Side-chain requirements of a minibinder against a Cytophagales glycosyl transferase domain

The surface that the binder covers is largely helical, a stretch of aliphatic and aromatic side chains interspersed with charged ones. It belongs to a glycosyl transferase family 1 domain-containing protein from Cytophagales, and the binder is a 65-residue miniprotein with two helices. All structures and binding outcomes described here are computed, not measured.

Target sequence: MPIAPLLKKYAIQQRYFISPNQFWIHKNHSIILEALAQMLKENHSLDFEVVFTGKEFDFRSPDYTTHLKNYVEQNGLSPYVKFLGFIDRKEQLQLMNHALAIIQPSLFEGWSTVVEDAKAMNQFLLVSDIPVHREQLKQQAYFFNPQESQDLINLLLRYLDEMPTKQGQSYHVSIEQFARNFLSIIRFK

Starting binder sequence: MLSREERLLRRLERLMGRLSALAERIRERQVERGEPITEEDVQAIVSVAREIFSVKRKYIQEVVQ

The predicted pose of the binder on its target:
């Protein structure tokens, strides 16, 4: 699937990071927006965009996405942030593959499918430093404190300066740990 | 005639169904009899999951190349 028509379709005009999470509050989209707002204030402009994909409504937190979009408007982030909503899976995978890196800022995960998809396509990740991410990722990742937007700023700047090579050695999944995490969820029901 | 991508996606869907069915049998045994999750249960999930992750990787690589 060619990338150029897809970038045009979604009006992505610059190099970009992507965060492909459903809009649940624990996915912590806010830390990305806070980081961008601070960078914009310090630098007057950004030479990249951040793309969000995922279902934008969650009954349990119905105002969450609206609050994120209001933050974007209030902080002048509209030129740099795209909310694509729920998009075709193959389009999402292509956007993930052509991104600078994937940002996964979650406060909590059982087993992150975003991380596993990124590993399968040999993509680089900027991820929150939580135990499950440390278990899922052995290579091609920078870790940040999900409570500290400055950590994410530092990793964004480091990534843009270094532009690390995306050469995975071998594909690895901690399948036994996946199975135990999967079964621990079943036990509560 | 199905493409490689479509064959991989259909296989992935079948494997996810197998995982779901296995998980439901384990959960029912816990609920009905109060039995703990065993190492045999873990290894049954591992067996299906290994195939799932292998096929998912191939599917993703087929889509993004």
């Amino acid at each position: 699937m060619p990338i150029a028509p897809l970038l045009k379709k979604y009006a992505i005009q610059q190099r970009y990071f992507i965060s492909p999470n459903q809009f649940w509050i624990h996915k912590n989209h806010s830390i990305i927006l806070e980081a961008l707002a601070q960078m914009l204030k310090e630098n007057h402009s950004l030479d990249f965009e951040v793309v969000f994909t995922g279902k934008e409504f969650d009954f349990r937190s119905p105002d969450y996405t609206t609050h994120l979009k209001n933050y974007v408007e209030q902080n002048g982030l509209s030129p740099y942030v795209k909310f694509l909503g729920f998009i075709d899976r193959k389009e999402q995978l292509q956007l993930m593959n052509h991104a600078l890196a994937i940002i996964q800022p979650s406060l909590f995960e059982g087993w992150s499918t975003v991380v596993e998809d990124a590993k399968a396509m040999n993509q680089f990740l900027l991820v929150s430093d939580i135990p499950v991410h440390r278990e899922q990722l052995k290579q091609q990742a920078y870790f940040f404190n999900p409570q500290e937007s400055q950590d994410l700023i530092n990793l964004l700047l480091r990534y843009l300066d270094e532009m690390p090579t995306k050469q995975g050695q071998s594909y690895h999944v901690s399948i036994e740990q996946f199975a135990r995490n999967f079964l621990s969820i079943i036990r509560f029901k | 005639m199905l493409s490689r991508e479509e064959r991989l996606l259909r296989r992935l869907e079948r494997l996810m169904g197998r995982l779901s069915a296995l998980a439901e049998r384990i959960r029912e045994r816990q609920v009905e009899r109060g039995e703990p999750i065993t190492e045999e249960d873990v290894q049954a999930i591992v067996s299906v999951a290994r195939e799932i992750f292998s096929v998912k990787r191939k599917y993703i690589q087929e889509v993004v190349q």

In the starting model, the binder's first helix meets target Phe182, Leu183 and Ile186, while its second runs from that patch past target Ile175 and Phe178 to Leu93 and Met121. Each trial makes replacements in the running best, which is initially this design.

In the first trial, Ala49Val weakens predicted binding and is discarded. Binder Ala49, midway along the second helix, rests against target Phe178. Valine keeps that contact and adds target Ile175, but binder Arg27 loses target Ile186 and binder Phe53 loses target Glu116. The branched side chain may disturb how the binder sits.

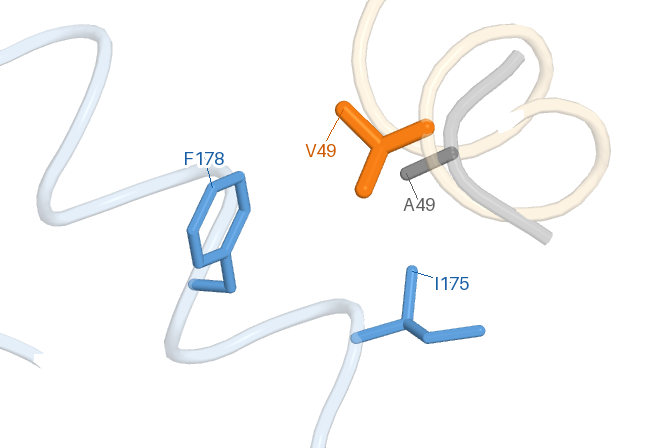
Ala49Val, with the old side chain in gray, the new one in orange, and target Ile175 and Phe178 in blue. The close-ups each come from a single predicted structure, whose polar contacts are dashed; the description keeps to bonds found in a majority of the models.

Asp41Leu/Val64Trp is expected to hurt greatly and is rejected. Near opposite ends of the second helix, binder Asp41 only grazes target Leu183, whereas binder Val64 nestles among target Leu93, Asn97 and Met121. The variant cannot be placed reliably on the target. Tryptophan may be too bulky for its site, but neither replacement can be singled out.

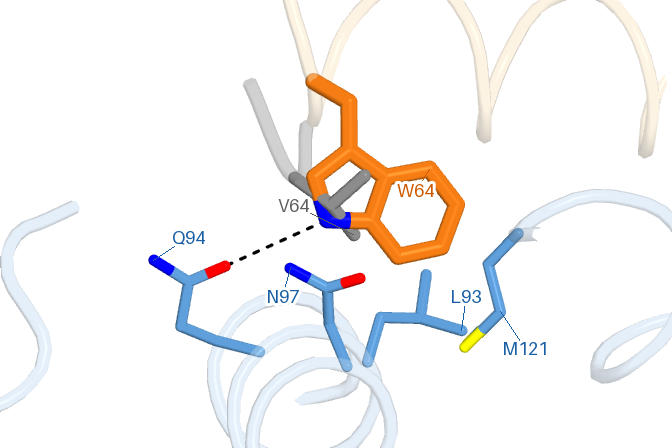
Val64Trp with target Leu93, Gln94, Asn97 and Met121.

With Val64Ile the modelled interface improves, and the variant becomes the running best. Isoleucine touches the same target residues as valine: Leu93, Asn97 and Met121. Its extra carbon plausibly fills this mostly nonpolar site a little more completely while preserving the branched shape.

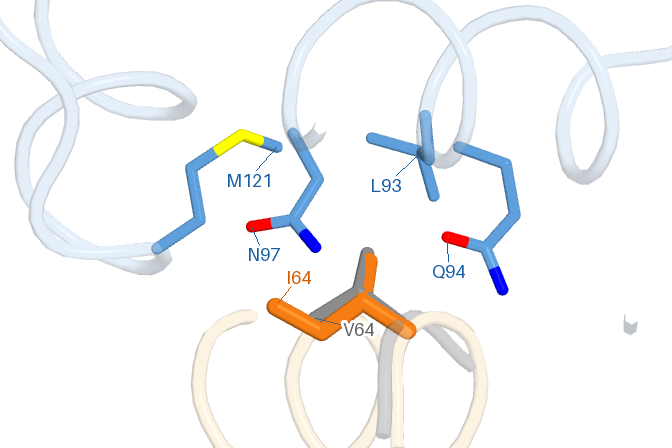
Val64Ile with target Leu93, Gln94, Asn97 and Met121.

The predicted effect of Arg50Asn/Gln65Arg is negative, so neither replacement is kept. Binder residue 50 contacts target Ile175 before and after, while the terminal residue 65 retains a glancing contact with target Gln94 and loses one with Met1. Short, polar asparagine may cover the isoleucine less well than arginine's long hydrocarbon stem, although the trial does not isolate it.

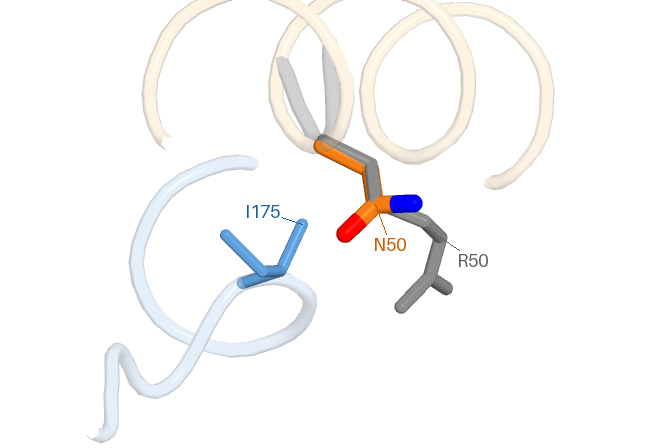
Arg50Asn beside target Ile175.

Arg57Tyr leaves predicted binding essentially unchanged, and the running best stands. Both side chains lie against target Ala120 and Tyr171, which suggests that an aromatic ring can stand in for the arginine stem at this point on the second helix.

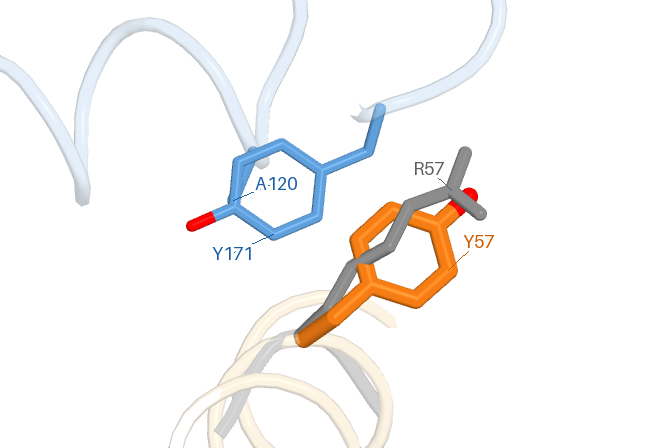
Arg57Tyr with target Ala120 and Tyr171.

Ile45Val/Arg57Tyr is expected to help, and both replacements are carried forward. Binder Ile45 contacts target Ala179, Phe182 and Leu183; in this model valine retains Ala179 and Leu183, and binder Tyr57 keeps arginine's partners. Since the tyrosine alone is neutral, the gain probably depends on Val45. A shorter side chain may let the helices settle together more comfortably, though the contacts do not show this.

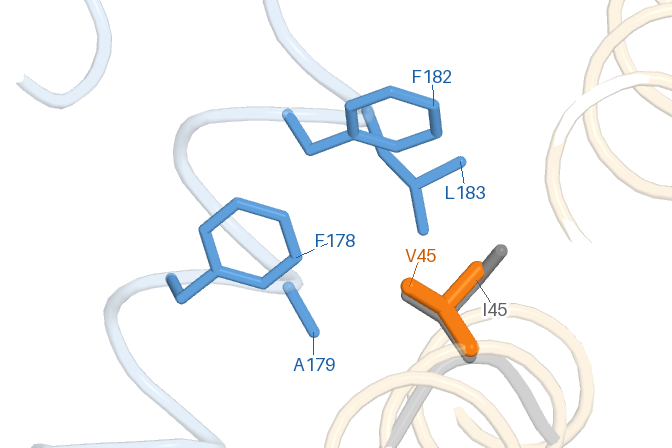
Ile45Val with target Phe178, Ala179, Phe182 and Leu183.

Lys56Leu/Lys58Ala makes no appreciable difference to predicted binding and is not adopted. Binder Lys56 forms a salt bridge with target Asp117, whereas leucine merely brushes target Arg89, Glu116, Asp117 and Tyr171. Binder residue 58 has no persistent partner in either form. The salt bridge seems dispensable here, perhaps because stripping water from the charges offsets their attraction.

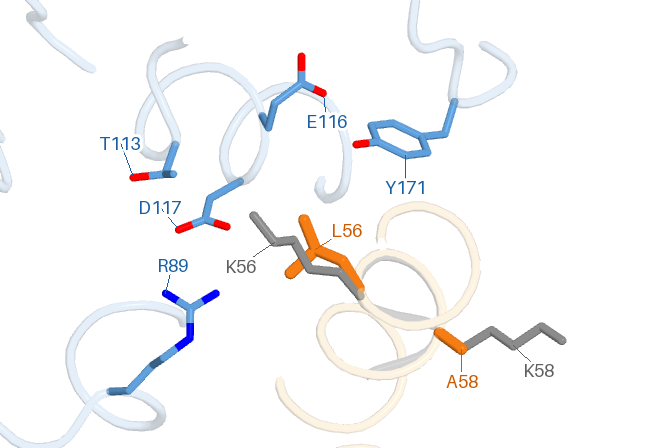
Lys56Leu/Lys58Ala with target Arg89, Thr113, Glu116, Asp117 and Tyr171.

For Gln30Val/Val46Ala, predicted binding is stronger, and the pair enters the running best. On the first helix, valine keeps glutamine's contact with target Arg187, and binder Val31 now joins it, although binder Ile26 loses target Ile186. On the second, Val46 lies against target Ile175 and Glu176, whereas alanine only skims Ile175 and Ala179. Better nonpolar cover of the arginine stem, relief of crowding at position 46, or both could account for the gain.

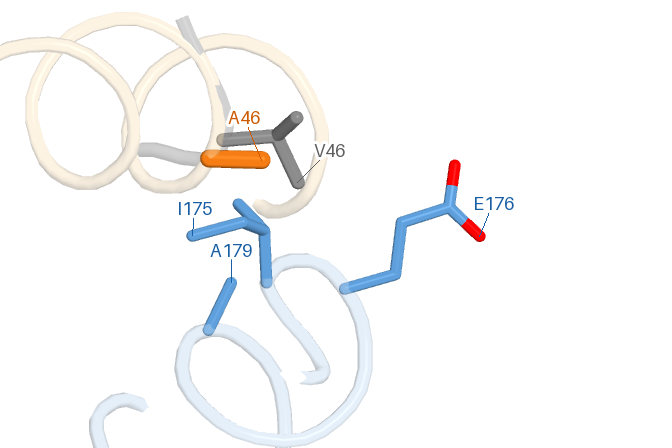
Val46Ala with target Ile175, Glu176 and Ala179.

Under Ala46Val/Ile64Ala the modelled interface deteriorates, and the variant is dropped. Binder Val46 regains target Ile175 and Glu176. Binder Ala64 still touches target Asn97 and forms a backbone hydrogen bond to it, but no longer reaches Leu93 or Met121. Renewed crowding and lost hydrophobic contact are both plausible causes.

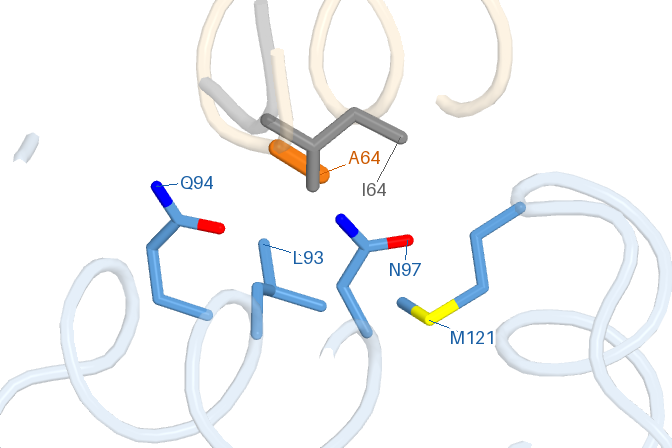
Ile64Ala with target Leu93, Gln94, Asn97 and Met121.

Ala46Leu has a strongly negative predicted effect, so alanine stays. Leucine presses against target Ile175 and Glu176, where alanine makes little contact at all. This single replacement supports the inference that position 46 has little room, and that a larger side chain gains contacts at the expense of the overall fit.

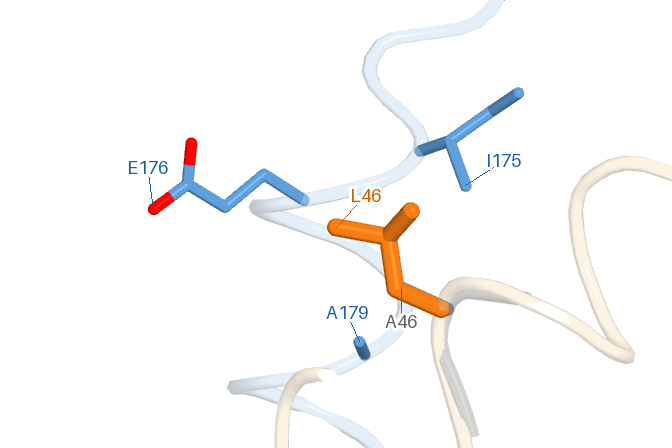
Ala46Leu with target Ile175, Glu176 and Ala179.

With Arg50Met/Phe53Ile, predicted binding is much weaker, and the running best is retained. Methionine preserves arginine's contact with target Ile175. Binder Phe53 spans target Glu116, Val173, Ile175 and Phe178; isoleucine gains Tyr171 but gives up Glu116 and Phe178. Binder Arg27 also loses target Lys189. Removal of the aromatic ring is a likely cause, though the methionine may contribute.

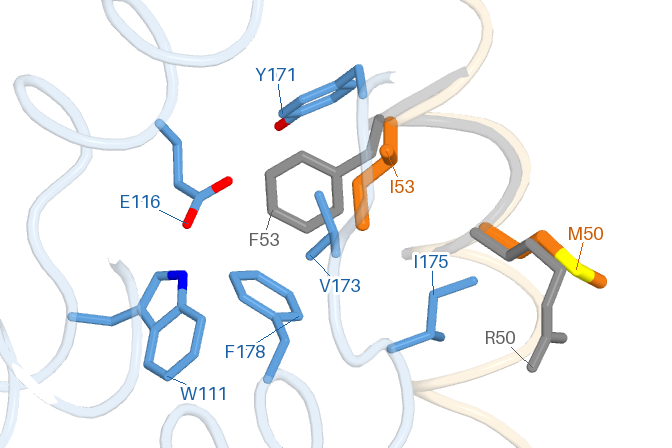
Arg50Met/Phe53Ile with target Trp111, Glu116, Tyr171, Val173, Ile175 and Phe178.

Tyr57Arg/Ile64Val restores two starting residues with a neutral predicted effect, and Tyr57 and Ile64 remain in the running best. Binder residue 57 still meets target Ala120 and Tyr171, and residue 64 still meets target Leu93, Asn97 and Met121. The earlier advantage of isoleucine is not evident in this combination, and the contacts do not explain why.

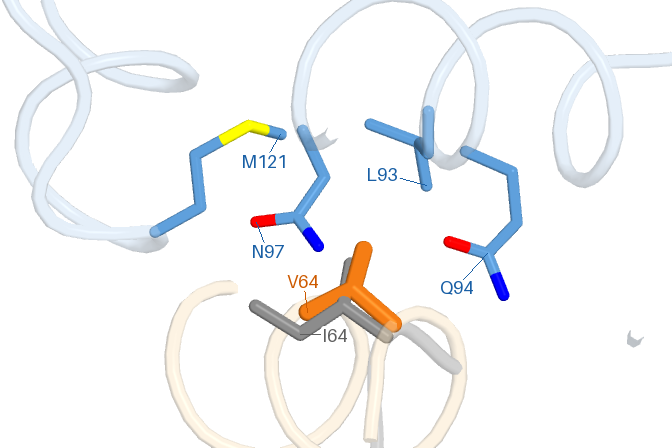
Ile64Val with target Leu93, Gln94, Asn97 and Met121.

Phe53Thr is expected to hurt and is set aside. Like isoleucine, threonine touches target Tyr171, Val173 and Ile175 but misses Glu116 and Phe178. With no accompanying replacement, the trial points more directly to the value of phenylalanine, whose broad ring presumably bridges a space that short, branched side chains cannot.

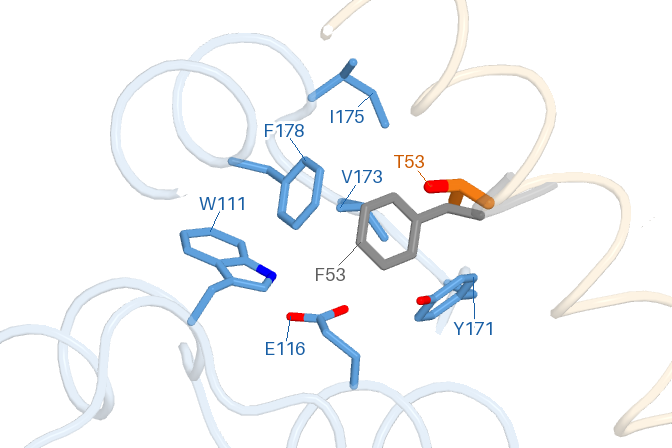
Phe53Thr with target Trp111, Glu116, Tyr171, Val173, Ile175 and Phe178.

Ile60Phe/Val63Trp makes predicted binding far weaker and is rejected. Binder Ile60 fits among target Leu93, Asp117, Ala120 and Met121, while binder Val63 lies on target Lys90 and Leu93 and makes a backbone hydrogen bond to Gln94. The variant yields no trustworthy bound arrangement, so its contacts are unknown. Two large rings about a turn apart may overfill this region.

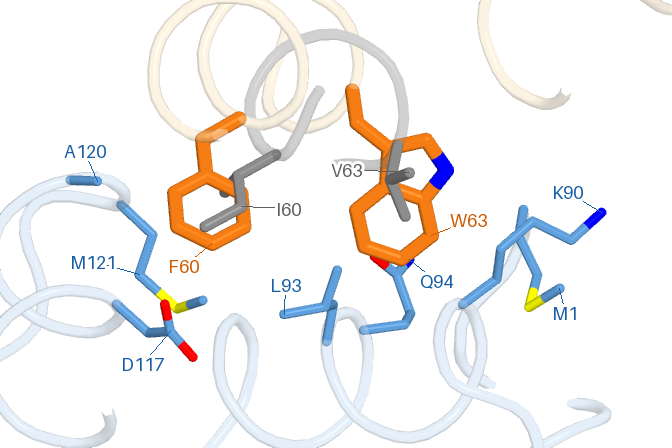
Ile60Phe/Val63Trp with target Lys90, Leu93, Gln94, Asp117, Ala120 and Met121.

After Ala23Glu/Glu24Tyr the modelled interface is about as good as before, and the pair is not taken up. Glutamate at binder position 23 keeps alanine's contact with target Phe182 and adds Ile186, which binder Ile26 also regains. Residue 24 makes no lasting contact either way. This part of the first helix appears tolerant, but its added contacts bring no predicted benefit.

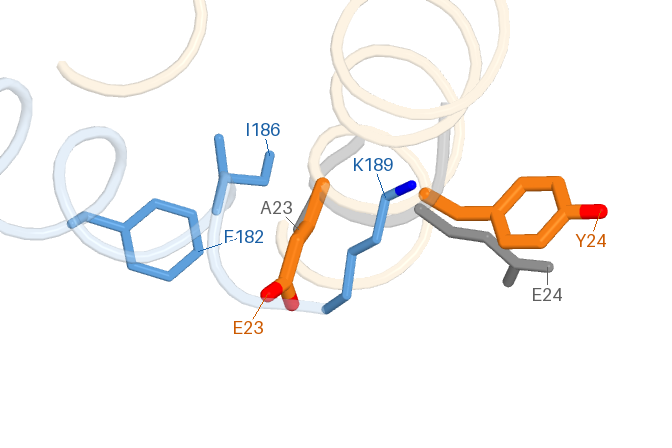
Ala23Glu/Glu24Tyr with target Phe182, Ile186 and Lys189.

With Glu39Asp/Val45Pro the modelled interface deteriorates sharply, and both replacements are discarded. The shorter aspartate loses the salt bridge from binder Glu39 to target Arg180. Binder Val45, which in the running best touches target Ala179, Phe182 and Leu183, gives way to a proline that retains only Phe182. Contacts also shift along both helices, with binder Val42 losing target Arg180 and binder Ile60 losing target Ala120. Proline lacks the amide hydrogen that a helix needs and may distort it, but this effect cannot be separated from the lost salt bridge.

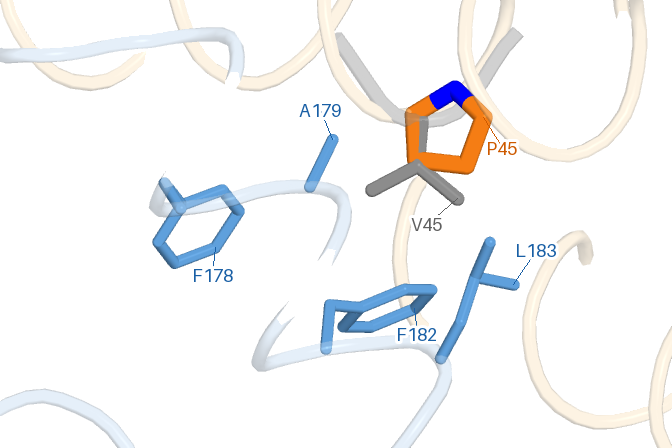
Val45Pro with target Phe178, Ala179, Phe182 and Leu183.

Gln43Lys is expected neither to help nor to hurt, and glutamine is kept. Binder Gln43 only just reaches target Glu176, and lysine forms no stable contact despite its complementary charge. The position probably lies too far toward the solvent to matter much.

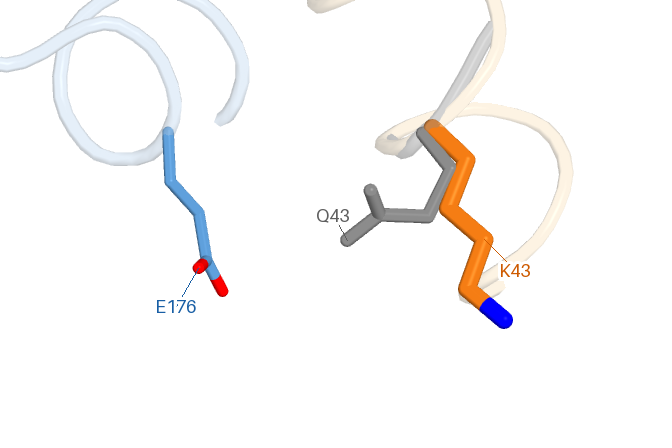
Gln43Lys near target Glu176.

The best design overall carries Gln30Val/Ile45Val/Val46Ala/Arg57Tyr/Val64Ile, and its predicted binding is much stronger than that of the starting design.

Final binder sequence: MLSREERLLRRLERLMGRLSALAERIRERVVERGEPITEEDVQAVASVAREIFSVKYKYIQEVIQ

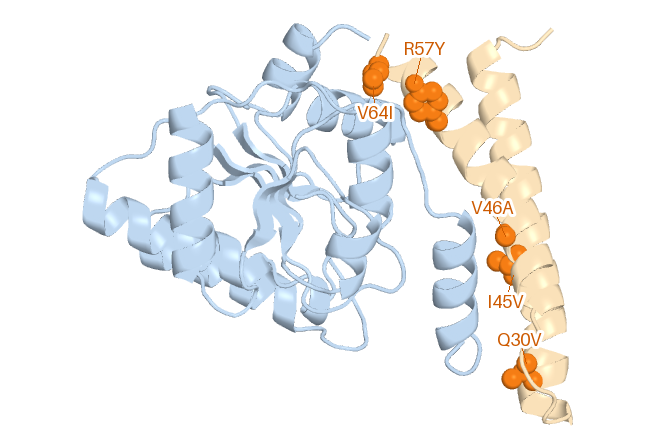
The final complex, with the target in pale blue, the binder in pale orange and the side chains that differ from the start as orange spheres.

Against this target, the predictions favor an unbroken second helix with nonpolar side chains of closely matched size. They favor phenylalanine at binder position 53, facing target Phe178, and compact residues before it: valine at 45 and alanine at 46 and 49. Around target Leu93 and Met121 they favor medium aliphatic residues, namely binder Ile60, Val63 and isoleucine or valine at 64. The best model also sets binder Val30 against target Arg187, Glu39 against target Arg180 and Arg50 against target Ile175, although none of these is tested alone. Binder positions 23, 24, 43, 56, 57 and 58 appear more permissive. The predictions argue against added bulk at 46 or 49 and loss of the ring at 53, and, on the evidence of paired replacements, against proline at 45, alanine at 64 and large aromatic side chains at 60, 63 or 64.